Redesigning a three-helix minibinder against a rhodanese domain-containing protein

The target, a rhodanese domain-containing protein from Alphaproteobacteria: MNTLKPIKIKAIDAFDFLSKKVNSHLIDTRSDVEWKTTGIPDLSSINKEANLIKWGPVLDQTFFEQYKKFLLNSFNQKDSLFFICRSGSRSLMAAKFAIVFGFEHCFNIYDGFDNENNQNWKKNLPVKII
The starting binder, an 87-residue minibinder: DSKEERAKFIIELLEEFIEEVEEDIEEIEDPDEVRYAKSYIALVRFILAEFAEEAKKTDDKEIEERINIMMERLESLMEELREKMEE

The predicted pose of the binder on its target:
Amino acid sequence: MNTLKPIKIKAIDAFDFLSKKVNSHLIDTRSDVEWKTTGIPDLSSINKEANLIKWGPVLDQTFFEQYKKFLLNSFNQKDSLFFICRSGSRSLMAAKFAIVFGFEHCFNIYDGFDNENNQNWKKNLPVKII
Amino acid sequence: DSKEERAKFIIELLEEFIEEVEEDIEEIEDPDEVRYAKSYIALVRFILAEFAEEAKKTDDKEIEERINIMMERLESLMEELREKMEE
């Protein structure tokens, strides 16, 4: 198995994992505009909250140092991290760099939050408005 | 030992990042996509430079040469992306 890449996972399977494993976390890498206009994953039924990390548009050294610090301060490197964005592209990059920072269990939710071409989080799972 | 293994793992991962951009570069035309790709490559170069110093402590000439080639590939990609921005 190639351990250099995040594990692909569907949103519904990710939610199931999040509900059963205490040391698992969801990271939403969409923009603040997207969060406000389409909502965010609602994990309240499983006593969790999505971690909101705007991925871009400026991806400079300062951003990545802050991203690294956030991950290492917030989570244990052995925790399972699930990354989501609209269609899987931003979240894939975020997950790859989490691997660089030493996170051992990184997953990319490839069917995304609300990409209408996919069975996605919004179609099948709880969402809340912020 | 474990530092060396981690550095080699990171270098392999960064090489995959470079390969992905090399494979997609001709299809990147939209100005926003070009700016995103430039940021991505700049970050890969920054991280590669950081881990290159640790890898050089191993006195492994093969890995040092591999890092040098990766730096050249990153410079080539950055130049190509710069040309796309000027259009």

The binder meets the target mainly through its first two helices. On the target's side, the site is largely greasy: F64, M93, F97, I99 and V100 lie in helices, with L4, W55 and L59 in nearby loops. Charge surrounds this surface, including the target's K5, K68, K96 and E65. In the starting design, the binder's L13 and F17 rest against the greasy part, while its E20 forms a salt bridge with K96.

Nothing here was tested at the bench: the structures and the effects on binding all come from computation. Each step below is compared with the best design so far.

1. Following F17→Y/F46→M/E62→A, the binder–target complex shows improved binding in the model, so all three mutations are carried forward. F17, on helix 1, lies against the target's K96, F97 and V100. Y17 keeps those contacts and adds a hydrogen bond to the backbone of K96, probably because tyrosine brings a hydroxyl to a ring of similar size. On helix 2, residue 46 touches the target's Q61 both as phenylalanine and as methionine. Residue 62, on helix 3, has no steady contact either way. The new hydrogen bond is the clearest change, but the three mutations were not separated.

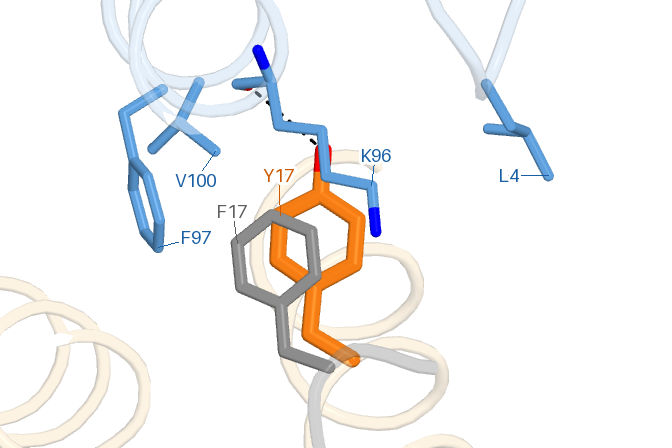
Close-up of F17→Y, with the old side chain in gray, the new one in orange and the target's L4, K96, F97 and V100 in blue. Each close-up shows one of several predicted models, with close polar atoms joined by dashes; the text follows the consensus of the predictions, so the two can differ.

2. In the S39→I variant, the predicted bond with the target is far weaker than in the best design so far, and serine stays. S39 is on helix 2, where its small side chain sits against the target's L59. With isoleucine, the model no longer settles on a placement it trusts, so there are no new contacts to read. The likely problem is size: isoleucine is much bulkier than serine and may not fit the space available.

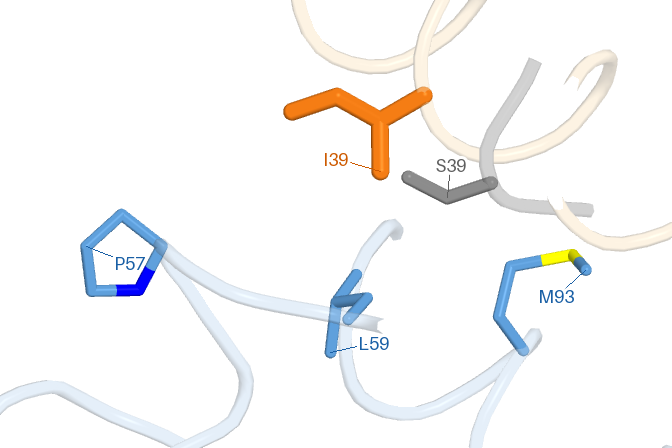
Close-up of S39→I, with the target's P57, L59 and M93.

3. Once the L13→Q variant is adopted, the binder is predicted to bind the target far more loosely, so the mutation is dropped. L13, on helix 1, lies against the target's L4 and I99, a greasy side chain among greasy neighbors. Glutamine is similar in length but polar, and it probably pays a price for being buried there without a suitable partner. The variant's pose is too uncertain to show where Q13 would go.

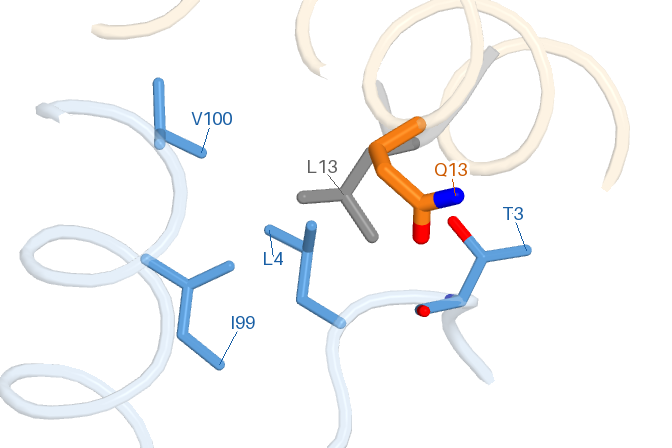
Close-up of L13→Q, with the target's T3, L4, I99 and V100.

4. Assuming the binder acquires E16→R, the complex with the target is expected to be about as stable as before, and the best design so far is kept. E16, on helix 1, only grazes the target's L4 and K5. R16 makes no lasting contact at all. Even a reversal of charge matters little here in the model, presumably because the side chain had so little contact to lose.

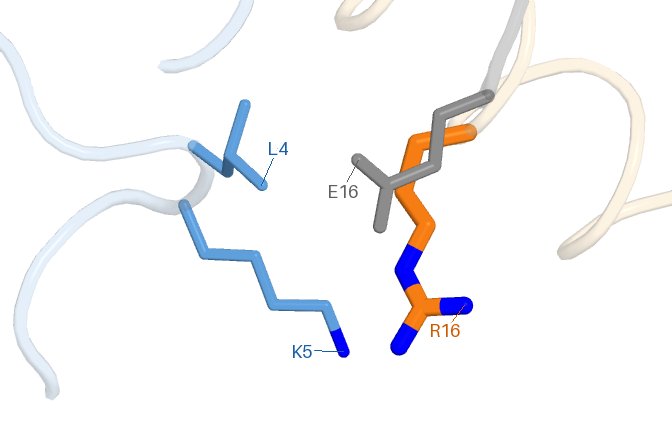
Close-up of E16→R, with the target's L4 and K5.

5. The predicted effect of R6→S/L43→R/V44→I on binding, judged against the best design so far, is a reduction, and none of the three is kept. R6, on helix 1, has only slight contact with the target's I99 and G102. On helix 2, L43 nestles among F64, M93 and F97, and V44 leans on F97. The variant yields no reliable pose. Arginine at 43 would bring a charge into a greasy pocket, which is a plausible cause, but the step cannot separate it from the other two mutations.

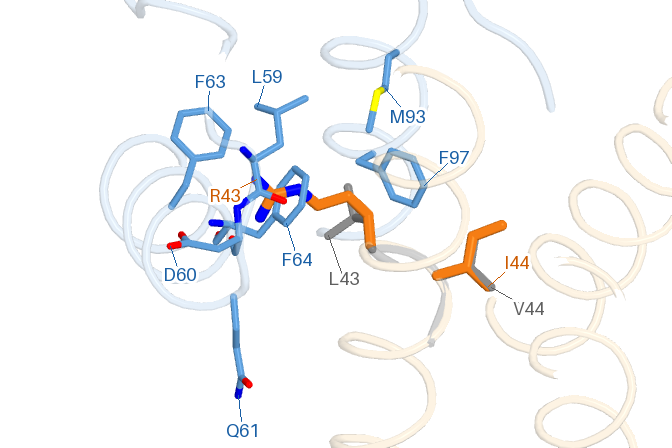
Close-up of L43→R/V44→I, laid onto the earlier design's pose, with the target's L59, D60, Q61, F63, F64, M93 and F97.

6. If I47→A is introduced, the predicted verdict for binding is a large improvement, and alanine is carried forward. I47, on helix 2, touches the target's F97 and V100. The smaller A47 touches F64 and F97 instead. Around it, the binder's Y36 gains contact with S89, L43 with W55, and S39 moves from L59 to M93. A likely reading is that removing bulk at 47 lets the neighboring side chains settle better against the target.

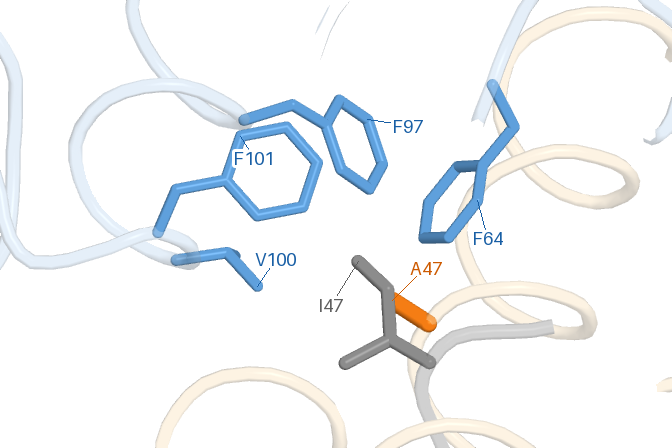
Close-up of I47→A, with the target's F64, F97, V100 and F101.

7. Following E20→W, the binder–target complex shows impaired binding by the model's estimate, so glutamate remains. E20, on helix 1, forms a salt bridge with the target's K96. W20 has only a glancing contact with that lysine, and the binder's A47 also loses its touch on F97. Tryptophan is large and aromatic but carries no negative charge, so the lost pairing with K96 is the probable cost.

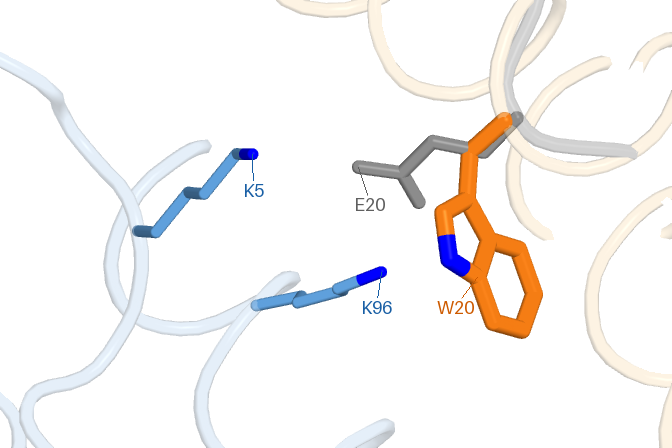
Close-up of E20→W, with the target's K5 and K96.

8. In the I10→Y/L13→V/V44→I variant, the bond with the target is predicted to be weaker than in the best design so far, and the set is rejected. On helix 1, Y10 keeps the contact with V100 that I10 had, and adds G102 and a hydrogen bond to N2. V13 keeps L4 but loses V100, as expected of a shorter side chain. On helix 2, I44 still rests on F97, as V44 did. Elsewhere, S39 loses M93 and A47 loses F97. The gains at 10 do not make up for the whole, though the step cannot say which mutation does the harm.

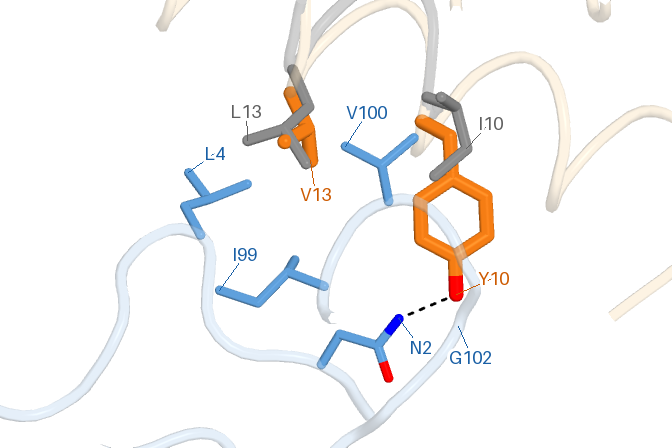
Close-up of I10→Y/L13→V, with the target's N2, L4, I99, V100 and G102.

9. Once the L14→I/E16→D/Y36→H variant is adopted, the binder is predicted to bind the target far more loosely, and all three mutations are discarded. L14 and E16, on helix 1, are at the edge of the contact: I14 loses its light touch on F97 and V100, while D16 shifts from L4 to T3. On helix 2, Y36 bonds to the backbone of S89 and lies against S89 and M93; H36 still does much the same, with a hydrogen bond to S89. S39 loses M93, and E50 loses F64. These modest changes do not fully explain so large a drop.

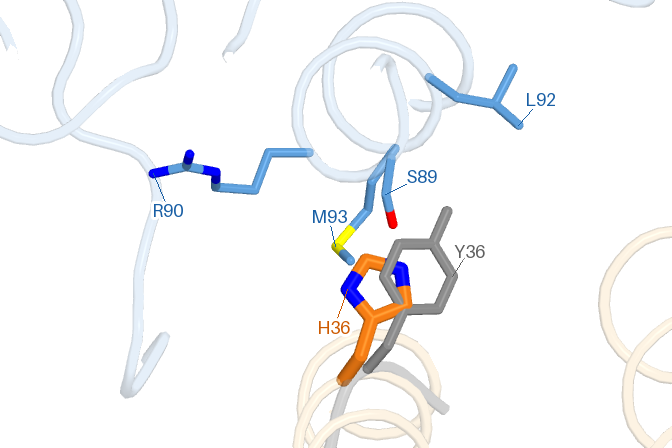
Close-up of Y36→H, with the target's S89, R90, L92 and M93.

10. Assuming the binder acquires E20→D/S39→A/E50→D, the complex with the target is expected to be far less stable, so the set is not kept. On helix 1, D20 loses the salt bridge that E20 had with K96; aspartate has the same charge but is shorter, and may not reach. On helix 2, A39 touches L59 where S39 touched M93. D50 keeps the salt bridge with K68 but loses the contact with F64. The share of each mutation remains unknown.

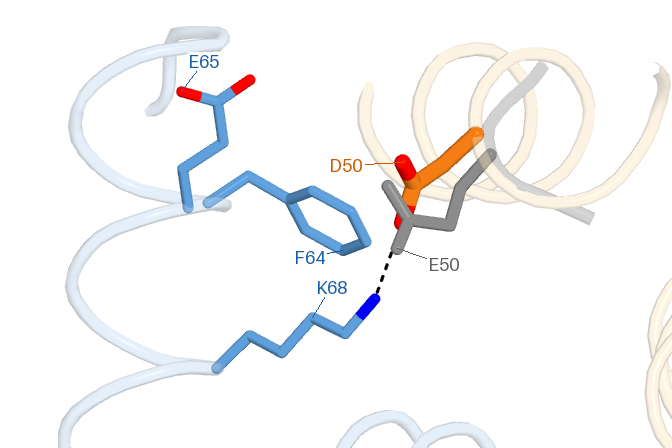
Close-up of E50→D, with the target's F64, E65 and K68.

11. The effect of S39→I on binding, judged against the best design so far, is predicted to be a large reduction, and serine stays. This mutation was tried earlier, before alanine was in place at 47. Now the pose can be read: S39 sits against the target's M93, while I39 sits against L59. Nearby on helix 2, Y36 loses its hydrogen bond to the backbone of S89, L43 loses M93, and V44 loses F97. The added bulk probably disturbs these neighbors, costing more than its own greasy contact returns.

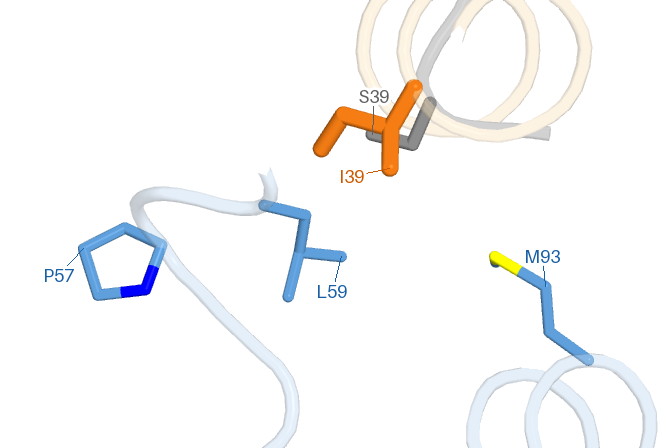
Close-up of S39→I in the later design, with the target's P57, L59 and M93.

12. If I10→Y/E20→R/Y36→F is introduced, the predicted verdict for binding is a severe impairment, and the best design so far stands. I10 touches V100, E20 pairs with K96, and Y36 bonds to the backbone of S89. The variant gives no dependable pose, so the new contacts are unknown. Arginine at 20 would place a positive charge near the target's positive K96, a likely source of trouble, but the three mutations came together.

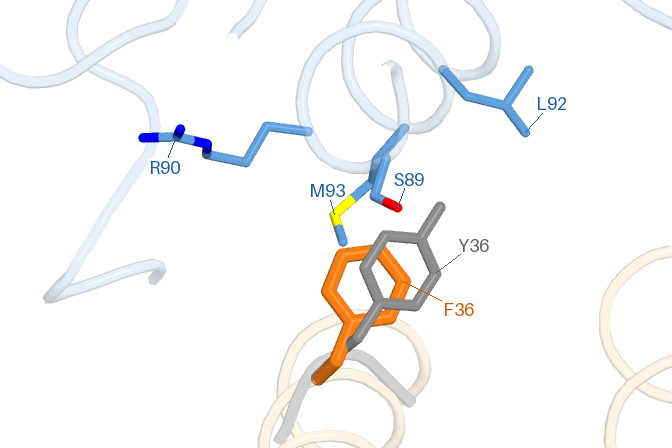
Close-up of Y36→F, with the target's S89, R90, L92 and M93.

13. Following L13→V, the binder–target complex shows impaired binding in the prediction, and leucine is retained. L13 touches the target's L4 and V100, whereas V13 touches only L4. The binder's E16 and E20 gain salt bridges with K5, yet S39, A47 and E50 each lose a contact on the target. Valine is greasy too, but smaller, so it probably fills this spot less well.

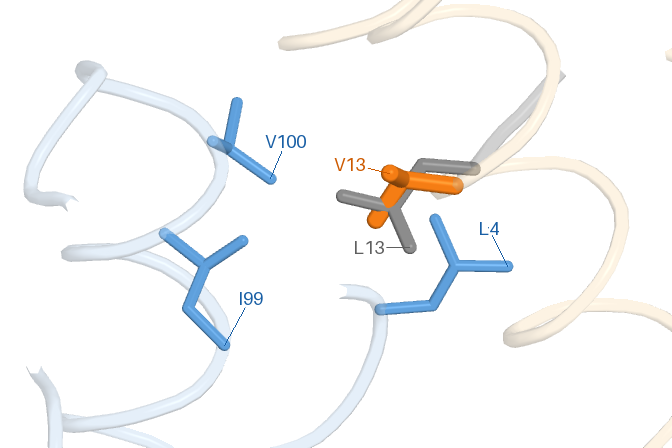
Close-up of L13→V, with the target's L4, I99 and V100.

14. In the E86→A variant, the bond with the target is predicted to be about as strong as in the best design so far, and the mutation is not carried forward. E86 is near the end of helix 3 and has no steady contact with the target; neither does A86. Losing a charge so far from the interface would be expected to matter little.

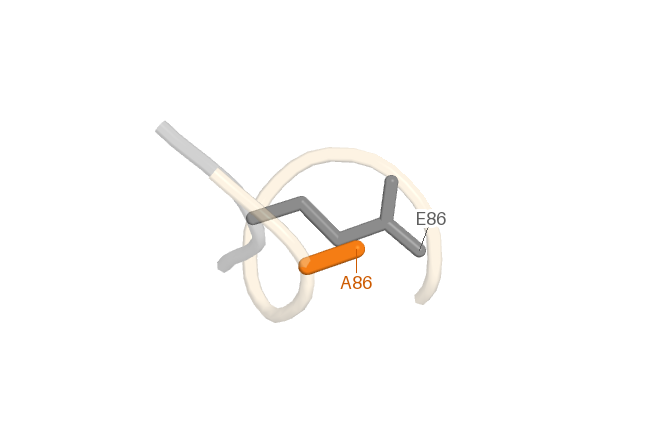
Close-up of E86→A, where no target residue is near enough to be drawn.

15. Once the R6→L/Y40→F/E50→L variant is adopted, the binder is predicted to bind the target far more loosely, and the three mutations are dropped. Residue 6 has no steady contact before or after. On helix 2, F40 keeps the contacts of Y40 with M93, K96 and F97 but loses its hydrogen bond to K96, since phenylalanine has no hydroxyl. L50 gives up the salt bridge of E50 with K68 and only skims the surface. Both losses could contribute, and the step does not rank them.

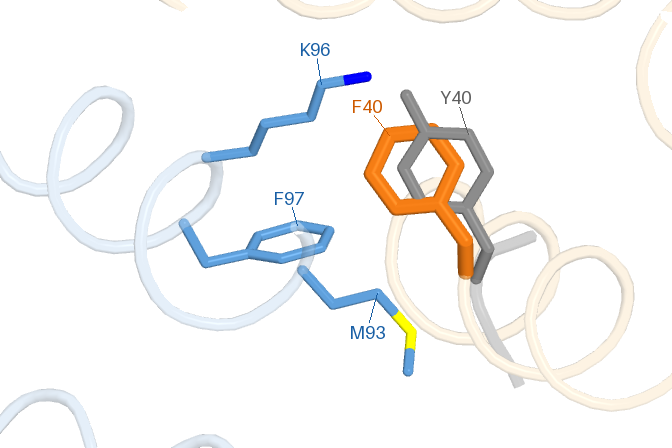
Close-up of Y40→F, with the target's M93, K96 and F97.

16. Assuming the binder acquires I10→L, the complex with the target is expected to be less stable, so isoleucine remains. I10 and L10 both touch the target's V100. Around them, F9 gains N2, while Y17 loses V100 and E50 loses F64. Leucine and isoleucine are equally greasy and differ only in branching, so side-chain shape may matter here, though the contacts give only a partial explanation.

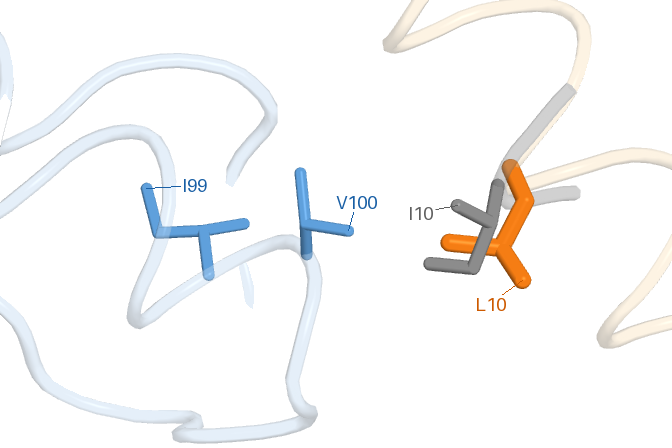
Close-up of I10→L, with the target's I99 and V100.

The best design overall carries F17→Y, F46→M, E62→A and I47→A, and is predicted to bind far better than the start: DSKEERAKFIIELLEEYIEEVEEDIEEIEDPDEVRYAKSYIALVRMALAEFAEEAKKTDDKAIEERINIMMERLESLMEELREKMEE

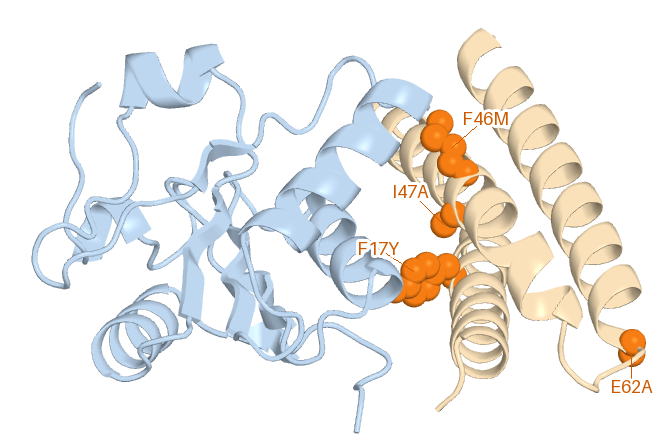
The whole final complex, with the target in pale blue, the binder in pale orange and the side chains that differ from the start as orange spheres.

What this target wants from a binder, as far as the predictions go, is two helices with a greasy core and a few well-placed polar groups. On helix 1, they favor leucine at 13, facing L4 and V100; valine is worse there, and polar glutamine much worse. Isoleucine at 10 is preferred to leucine, while tyrosine appeared only in losing combinations. Glutamate at 20 suits K96, and tryptophan alone weakens the predicted binding. Tyrosine at 17 belongs to a winning set, so its own share is likely but unproven.

On helix 2, small side chains are favored at two positions: alanine at 47 over isoleucine, and serine at 39, where isoleucine fails in both backgrounds. Leucine at 43 fills the greasy pocket around F64, M93 and F97. Tyrosines at 36 and 40 combine ring contacts with hydrogen bonds, and glutamate at 50 pairs with K68. Replacements at 36, 40, 43 and 50 were tried only in company, so keeping these residues is a sensible default rather than a settled rule.

The main things to avoid are bulk at 39 and 47, a polar side chain at 13, and the loss of negative charge at 20. Positions 16 and 86 look more forgiving: arginine at 16 and alanine at 86 each leave the predicted binding about the same.